Replacement trials on a nanobody against a Gammaproteobacteria hydrolase

The target is a hydrolase from Gammaproteobacteria, and the sequence shown may be one domain of it: MRPKIVLIRGLFRGKFHWGTFLDHLQATFPDKQILCLDIPGVGERTSELSPCSIEGMVESLRTQLDLTSPVDVVSISMGGMIGLKWAEMYPSEIDRLVCINTSSRGASPFYYRLKPNNYVNLLLALIVSAPTRELLNYQMLSNQALRQDILDAWVLLDQKYPMRKINFFRQLYAAMWFKATLPECELFFVSSTQDSMVDYRATQALAKQWNANLIINEQDGHDIPLDNPIWLCEKLSHCFNRERG
The binder is a nanobody, numbered here straight along the chain, and the starting design is: QVQLVESGGGLVQAGGSLRLSCAVSGRTFSRYAMGWFRQAPGKEREFVATISRYRGRTLYADSVKGRFTISRDTAKNMVFLQMNSLKIEDTALYYCAVIRRGPGSSNYPKIEAAYWGQGTQVTVSS

This is the structural model for those sequences.
């Protein structure tokens, strides 16, 4: 049975937003099956209503998987909250969990969990045209100069899988109230000090309070898979290539 | 699938001690949270103890807390239940199990097993 790596995106992003990171990840782990999942309300599930709790998102994702063997998980932002709750709820299903640029209520204040300079841009993104919305998203997610091919691809995804405003608010509500409990899996946090959406101290506070593995990125924005897929895959190889008996 | 084989049951006098063992098949043992359940005649199977896979954290039913100790040996693929100060009400068929749903902090209904073995009988006499 092939070992599995499960990928979970954050707020209002879906499985198609992993982009070229998937090619790099598969090259790094040729013998593993890579599974990208959507929660209700995003990607191929855009017609469904999003759960308004992280717990509900966990249950929805699990129905898509064969979990007879434990999986490794790579997760980002709200996806990290889903990963942490999943590992807590089902202690034998996740072997190793990587949480990129994530946060929890109770571990850091709300303005670290979403920096205030993003509040207006996120609300504007709900009412503007697809090209403007995806440009705003790129500026919040990436530290790199705009790559037109990525923006064009995101605009096409926006049009094919249109955003329902109710689902944005349901996902935000779920993320706001999420409070993490230490799970019983091997746990790795990745924190970008230049993250313009989530204050890096939010992710580092989780790692420090649990004495968990912490990997610091000093260069990239919020969406490290987008900004630096090669660097991320190198770090993931160190996380997932350790044998445990 | 995983196979679980319990052993070490038997007849013991009240106040005595007994150690149950569980051999777990396959190289995935280190990836499982493990536990013990028991079933007295005419009653439903009830939770006894769990041990987590990574940090070795334990949880016990109130009825056995302080008297029973769960442990695991990853090198030997074994789980153990040391039972001290045994009482007549501890008489039951004891099952080793792989834990599916853990205790959690909130919104968990209860601890649930995914797989368990045939069980080993423990009988406590007066």
């Amino acid at each position: 049975m092939r070992p599995k790596i499960v990928l979970i995106r954050g707020l209002f992003r879906g499985k198609f937003h992993w982009g070229t990171f998937l090619d790099h990840l598969q090259a790094t782990f040729p013998d593993k099956q890579i599974l990208c999942l959507d929660i209700p309300g995003v990607g191929e599930r855009t017609s469904e209503l999003s759960p308004c709790s992280i717990e509900g998102m966990v249950e929805s994702l699990r129905t898509q998987l064969d979990l007879t063997s434990p999986v490794d998980v790579v997760s980002i932002s709200m996806g990290g909250m889903i990963g942490l709750k999943w590992a807590e709820m089902y202690p034998s299903e996740i072997d190793r969990l990587v949480c990129i640029n994530t946060s929890s209520r109770g571990a850091s204040p709300f303005y670290y969990r979403l920096k205030p300079n993003n509040y207006v841009n996120l609300l504007l993104a709900l009412i503007v045209s697809a090209p403007t919305r995806e440009l705003l998203n790129y500026q919040m997610l990436s530290n790199q100069a705009l790559r037109q091919d990525i923006l064009d691809a995101w605009v096409l995804l926006d049009q094919k899988y249109p955003m329902r405003k109710i689902n944005f608010f349901r996902q935000l509500y779920a993320a706001m109230w999420f409070k993490a409990t230490l799970p019983e899996c091997e746990l790795f946090f990745v924190s970008s000090t230049q993250d313009s959406m989530v204050d890096y101290r939010a992710t580092q506070a989780l790692a420090k309070q649990w004495n968990a593995n912490l990997i610091i990125n000093e260069q990239d924005g919020h969406d490290i898979p987008l900004d630096n897929p090669i660097w991320l895959c190198e770090k993931l190889s160190h996380c997932f290539n350790r044998e445990r008996g | 699938q995983v196979q679980l084989v319990e052993s070490g049951g038997g007849l013991v006098q009240a106040g005595g001690s007994l150690r149950l063992s569980c051999a777990v098949s396959g190289r995935t043992f280190s990836r499982y949270a493990m536990g013990w359940f028991r079933q007295a005649p005419g009653k439903e199977r009830e939770f006894v103890a769990t041990i987590s896979r990574y940090r070795g954290r334990t949880l016990y039913a109130d009825s056995v807390k302080g008297r029973f100790t769960i442990s695991r040996d990853t090198a030997k693929n074994m789980v153990f239940l040391q039972m001290n100060s045994l009482k007549i009400e501890d008489t039951a068929l004891y099952y080793c199990a792989v834990i599916r749903r853990g205790p959690g902090s909130s919104n968990y209904p209860k601890i649930e097993a995914a797989y368990w073995g045939q069980g080993t009988q423990v009988t406590v006499s007066s």
Every structure and binding outcome described here is computed by a structure prediction model, not measured at the bench.

Trial 1 makes one replacement in the starting design, p.Arg101Tyr, in the middle of CDR3. Under it, the interface with the target is predicted to become weaker. A long, positively charged side chain gives way to a flat aromatic one with a hydroxyl group. The contacts cannot say why this costs anything, because the model finds no reliable placement on the target for either version. The parent sequence remains the starting design, with Arg101 in place.

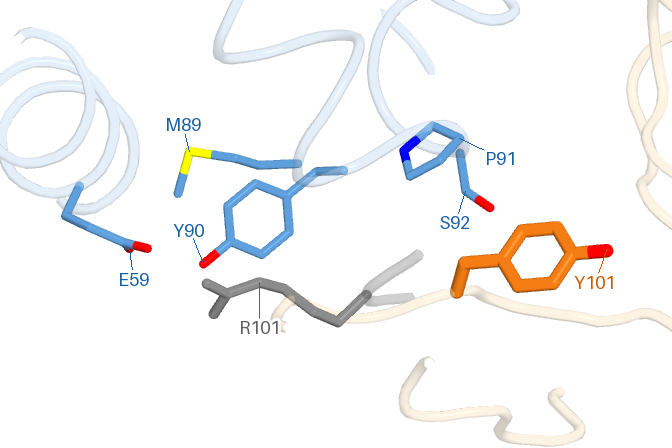
Close-up of p.Arg101Tyr, with the old side chain in gray, the new one in orange, and the target's Glu59, Met89, Tyr90, Pro91 and Ser92 in blue. In every panel, a dashed line is a polar contact in that particular model; a bond that most other predictions lack is treated as absent in the text.

Trial 2 makes three replacements together in CDR3: p.Arg100Glu, p.Gly104Asn and p.Ser105Pro. This variant is predicted to engage the target less strongly than the parent sequence does. The first replacement reverses a charge, the second puts a polar side chain where there was none, and the third swaps a small hydroxyl side chain for a rigid ring. Neither version is placed with confidence, so the loss cannot be traced to a contact, nor can it be assigned to any one of the three. The parent sequence is unchanged.

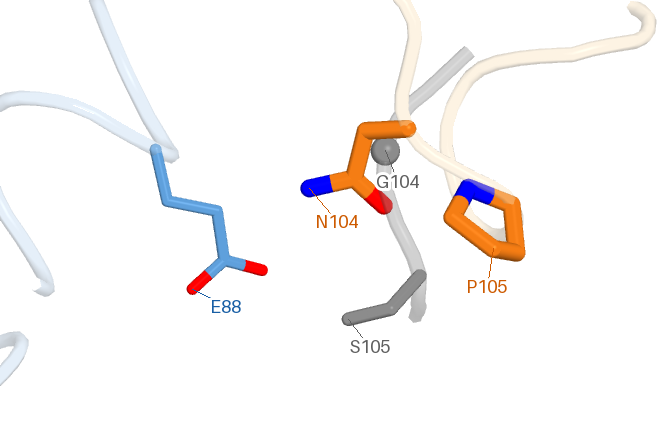
Close-up of p.Ser105Pro and p.Gly104Asn near the target's Glu88, with the old binder laid onto the new pose.

Trial 3 turns to CDR2 with p.Arg57Tyr. Given this replacement, the variant is expected to fall short of the parent sequence in binding the target. Position 57 loses its positive charge and gains an aromatic ring. Again there is no dependable pose on either side of the change, and the contacts leave the result unexplained. Arg57 stays.

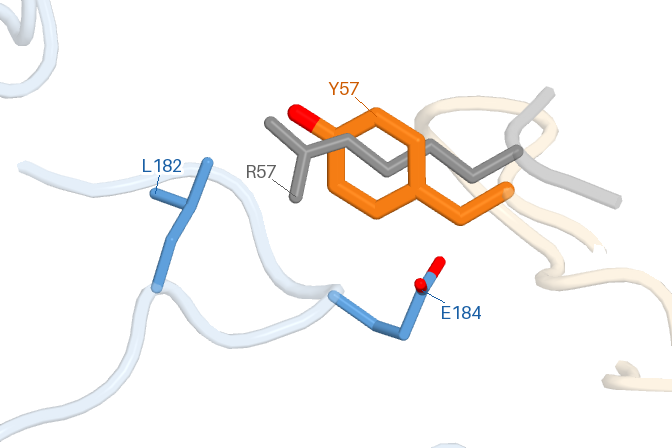
Close-up of p.Arg57Tyr, with the target's Leu182 and Glu184.

Trial 4 tests p.Ala33His in CDR1. When you put this replacement into the binder, predicted affinity for the target falls. Alanine is small and nonpolar; histidine is much bulkier and polar. Size is a reasonable suspect, but with neither version confidently docked it is only a suspicion. The parent sequence keeps Ala33.

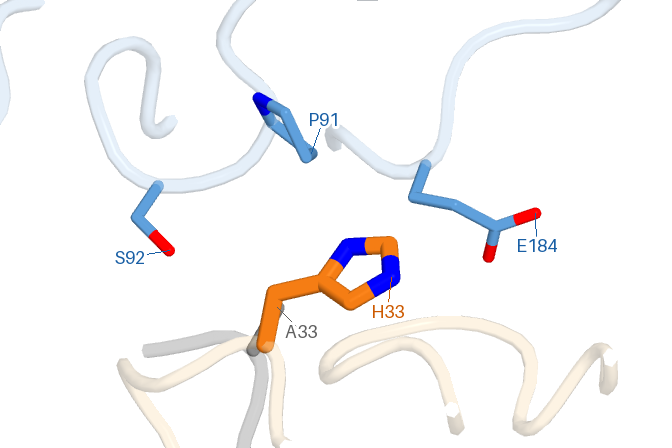
Close-up of p.Ala33His, with the target's Pro91, Ser92 and Glu184.

Trial 5 combines p.Arg31Phe and p.Ala33Asn in CDR1 with p.Arg55Phe in CDR2. Under these three replacements, the interface is predicted to become weaker. Two positive charges are exchanged for greasy aromatic rings, and a small nonpolar residue becomes a polar one. The model still offers no trustworthy pose, and because the changes arrive together, the loss belongs to the set and not to any single member. None is carried forward.

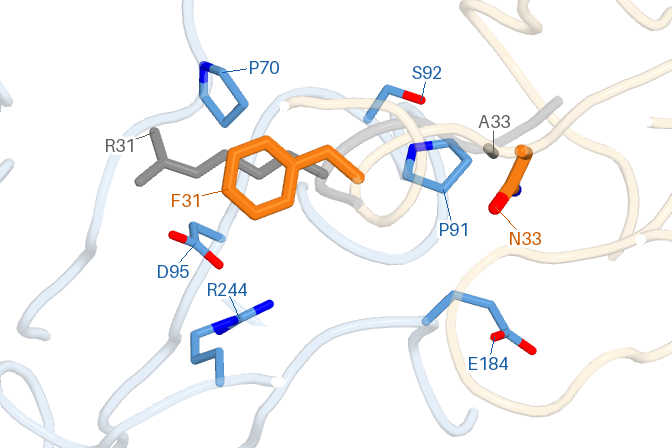
Close-up of p.Arg31Phe and p.Ala33Asn, with the target's Pro70, Pro91, Ser92, Asp95, Glu184 and Arg244.

Trial 6 makes p.Ser30Arg, also in CDR1. This variant is predicted to engage the target about as strongly as the parent sequence does. A short hydroxyl side chain becomes a long charged one, yet the prediction hardly moves. Without a confident pose before or after, the contacts cannot show whether the new arginine reaches the target at all. The parent sequence keeps Ser30.

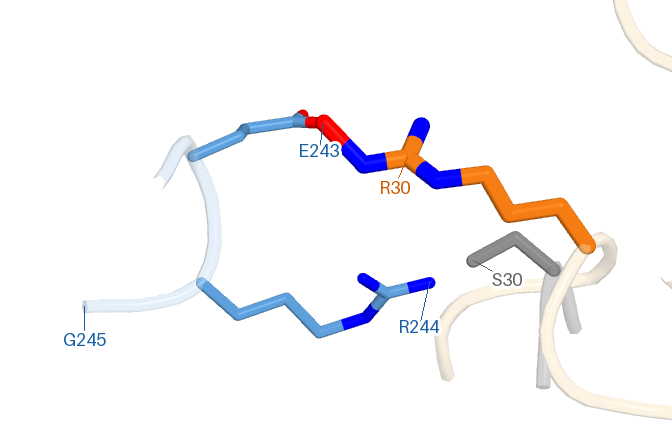
Close-up of p.Ser30Arg, with the target's Glu243, Arg244 and Gly245.

Trial 7 makes p.Arg53Pro in CDR2. Given this replacement, the variant is expected to surpass the parent sequence by a wide margin. Arg53 has no reliable placement beforehand; afterwards the model settles on a pose in which Pro53 sits at the edge of the interface, only lightly in contact with the target's Pro91 and Glu184. So slight a contact hardly accounts for so large a gain. One possible reading is that removing a bulky charge and stiffening the loop lets the rest of the binder settle. Pro53 is carried forward into the new parent sequence.

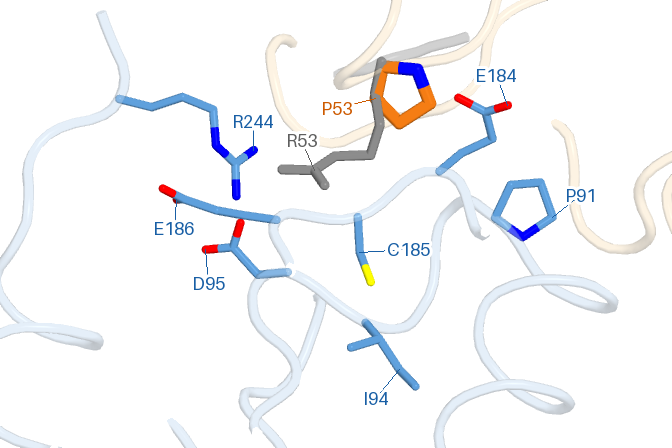
Close-up of p.Arg53Pro, with the target's Pro91, Ile94, Asp95, Glu184, Cys185, Glu186 and Arg244.

Trial 8 returns to CDR1 with p.Arg31His, now alongside Pro53. When you put this replacement into the binder, predicted affinity for the target falls. In the parent sequence, Arg31 lies against the target's Pro70 and Asp95 and forms a salt bridge with Asp95, though it also sits near the like-charged Arg244. His31 keeps the same two neighbors but has a hydrogen bond to Asp95 in place of the salt bridge. Elsewhere, the binder's Arg55 no longer rests against Glu184. The likely cost is weaker charge attraction to Asp95, as histidine carries less positive charge than arginine. Arg31 stays.

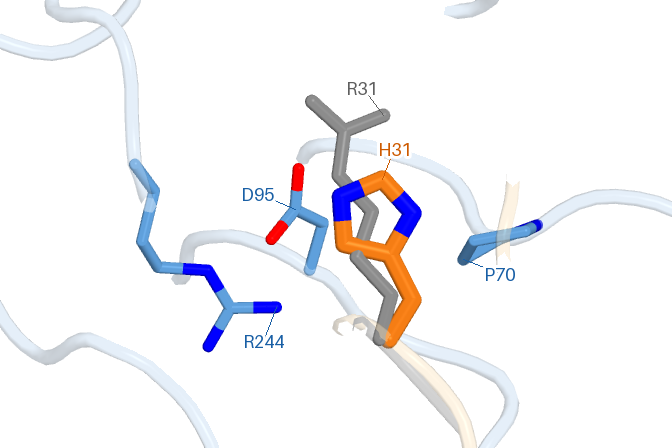
Close-up of p.Arg31His, with the target's Pro70, Asp95 and Arg244.

Trial 9 makes p.Ser52Gly in CDR2. Under this replacement, the interface is predicted to become stronger. Ser52 starts out packed against the target's Glu184 and hydrogen-bonded to it. Gly52 has no side chain to do either and merely grazes that residue. In exchange, the backbones of the binder's Arg55, Gly56 and Arg57 all form hydrogen bonds to Glu184. The smaller residue probably gives the loop room to meet the glutamate with its backbone, a trade that looks favorable here. Gly52 joins Pro53 in the parent sequence.

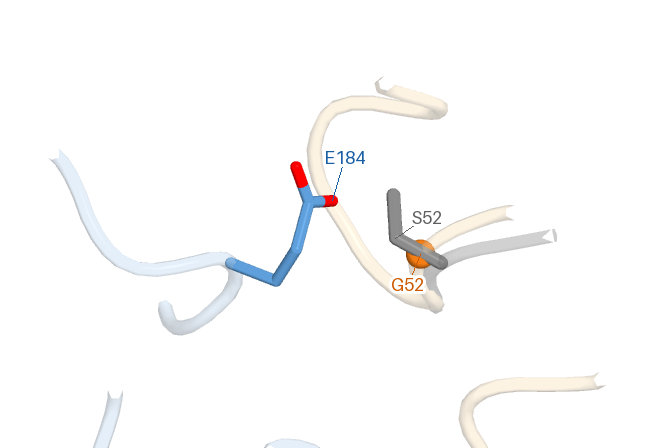
Close-up of p.Ser52Gly, with the target's Glu184.

Trial 10 repeats p.Arg101Tyr, this time in the parent sequence with Gly52 and Pro53. The variant is predicted to engage the target far less strongly than the parent sequence does. Arg101 now has visible work to lose: a salt bridge with the target's Glu59, and both a hydrogen bond to and packing against Tyr90. With Tyr101 the confident pose disappears altogether. Tyrosine cannot replace the positive charge facing Glu59, which may be part of the cost. Arg101 is retained.

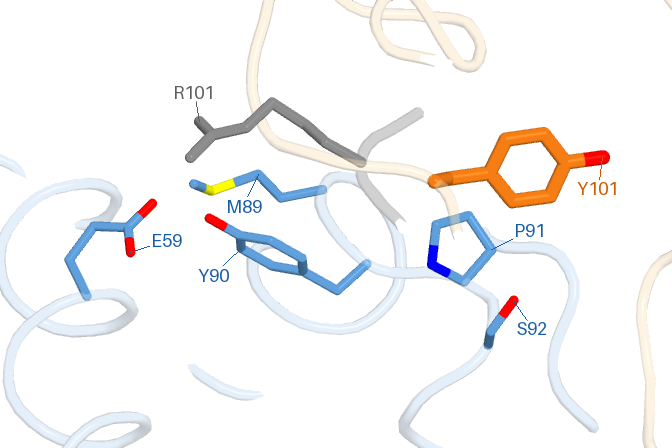
Close-up of p.Arg101Tyr in the later parent sequence, with the target's Glu59, Met89, Tyr90, Pro91 and Ser92.

Trial 11 makes p.Arg100Lys, one position earlier in CDR3. Given this replacement, the variant is expected to roughly equal the parent sequence in binding the target. Arg100 packs against the target's Tyr90, and Lys100 does the same, although it comes near the like-charged Arg62. Nearby, Arg101 gains packing against Met89, while the backbone of Arg57 gives up its hydrogen bond to Glu184. The similar outcome fits a conservative change: both side chains are long, flexible and positively charged. The parent sequence keeps Arg100.

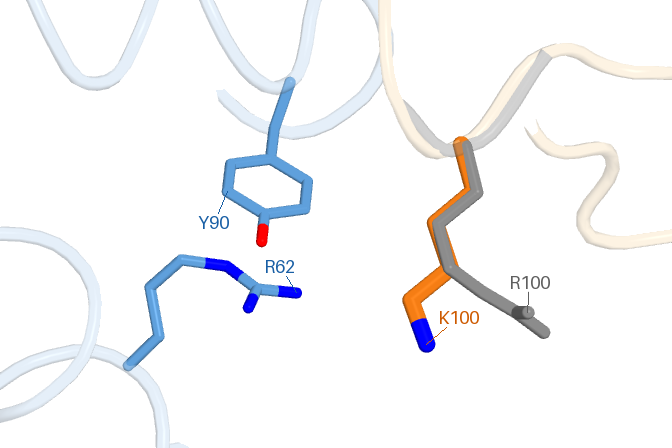
Close-up of p.Arg100Lys, with the target's Arg62 and Tyr90.

Trial 12 makes p.Gly56Leu in CDR2. When you put this replacement into the binder, predicted affinity for the target holds about level. Gly56 offers a backbone hydrogen bond to the target's Glu184; Leu56 loses it and makes only marginal contact. The backbone hydrogen bond from Arg57 goes too, while Thr28 in the binder gains packing against Pro70. That new contact may offset some of the loss, but the contacts alone do not settle the matter. Gly56 stays.

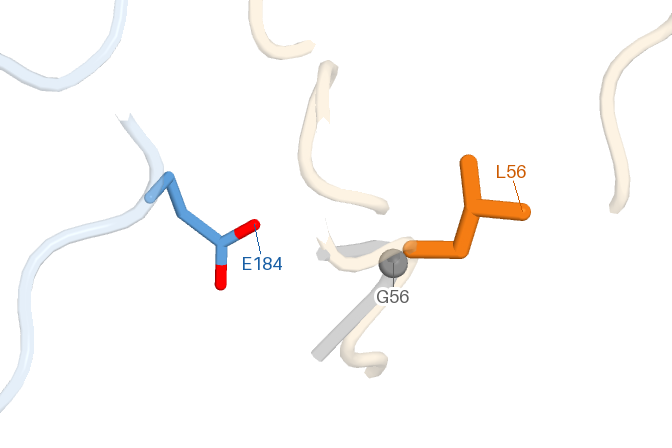
Close-up of p.Gly56Leu, with the target's Glu184.

Trial 13 makes p.Tyr108Leu near the end of CDR3. Under this replacement, the interface is predicted to become neither stronger nor weaker to any clear degree. Tyr108 packs against the target's Glu55, Glu59 and Met89, whereas Leu108 holds no lasting contact, and Arg101 loses its hydrogen bond to Tyr90. On contacts alone one would expect a penalty, and they do not explain why none appears. The parent sequence keeps Tyr108.

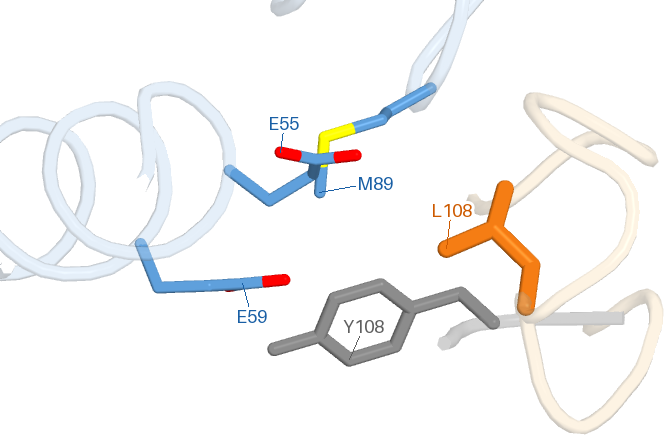
Close-up of p.Tyr108Leu, with the target's Glu55, Glu59 and Met89.

Trial 14 combines p.Arg31His in CDR1 with p.Arg101Tyr and p.Pro103Gly in CDR3. This variant is predicted to engage the target more strongly than the parent sequence does. His31 keeps its packing against the target's Pro70 and Asp95, and replaces the arginine's salt bridge with hydrogen bonds to Asp95 and Arg244. Tyr101 gives up the salt bridge with Glu59 and packs against Met89 and Tyr90. Position 103 has no steady contact before or after. Around them, the backbones of Ser30 and Tyr54 gain hydrogen bonds to Arg244 and Glu184 respectively, and Ser105 gains one to Glu88; Arg57 loses its packing against Glu184. The first two replacements each lower the prediction when made alone, so the benefit appears to depend on the combination. Glycine's flexibility at 103 might help Tyr101 fit, but no trial tests that replacement by itself. All three are carried forward.

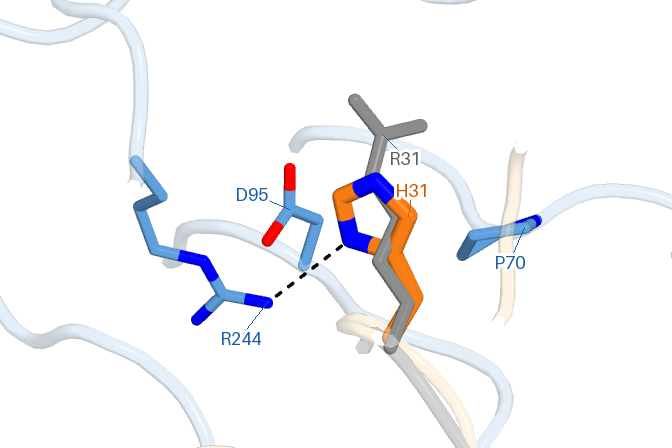
Close-up of p.Arg31His from the three-replacement variant, with the target's Pro70, Asp95 and Arg244.

The overall best design is therefore the variant from trial 14, which carries His31, Gly52, Pro53, Tyr101 and Gly103. It is predicted to bind far better than the starting design, with a confident pose: QVQLVESGGGLVQAGGSLRLSCAVSGRTFSHYAMGWFRQAPGKEREFVATIGPYRGRTLYADSVKGRFTISRDTAKNMVFLQMNSLKIEDTALYYCAVIRYGGGSSNYPKIEAAYWGQGTQVTVSS

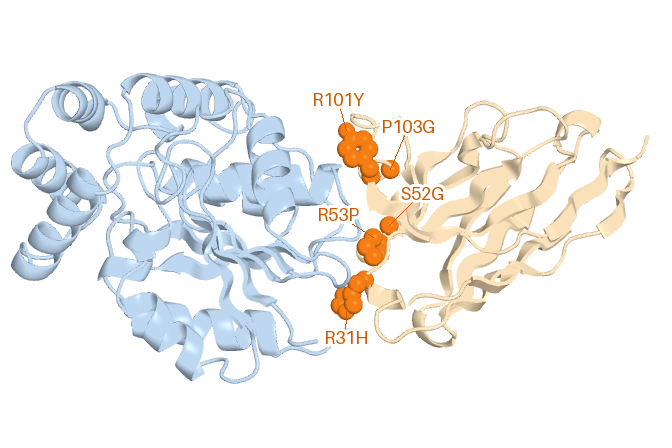
The whole final complex, with the target in pale blue, the binder in pale orange, and the side chains that differ from the start as orange spheres.

What this target wants, as far as the predictions go, is a CDR2 built around its Glu184. The backbones of Tyr54, Arg55, Gly56 and Arg57 all hydrogen-bond to that residue, and Arg57 adds a salt bridge. The side chain of Arg55 reaches the target's backbone at Pro183 and Cys185. The predictions favor glycine over serine at 52 and proline over arginine at 53, and they favor keeping arginine at 57, where tyrosine does worse. Position 56 tolerates leucine without a clear gain.

In CDR1, a small residue suits position 33, where alanine packs against Pro91 and its backbone bonds to Ser92; histidine there is predicted to be worse. Position 31 needs a polar or charged side chain that can deal with Asp95 beside Arg244. Arginine is better in one setting, and histidine features in the best combination.

In CDR3, position 100 suits a long, positive side chain lying along Tyr90. Tyrosine at 101 is favored only in company with the changes at 31 and 103. Ser105 and Asn107 offer polar groups to Glu88, and Tyr108 adds contacts, though leucine there costs little. Be wary of adding negative charge near the target's acidic patch of Glu55, Glu59 and Glu88; the one trial that does so, at position 100, fares worse, but with two other changes alongside. The same doubt covers phenylalanine at 31 and 55, which is tried only as part of a losing set.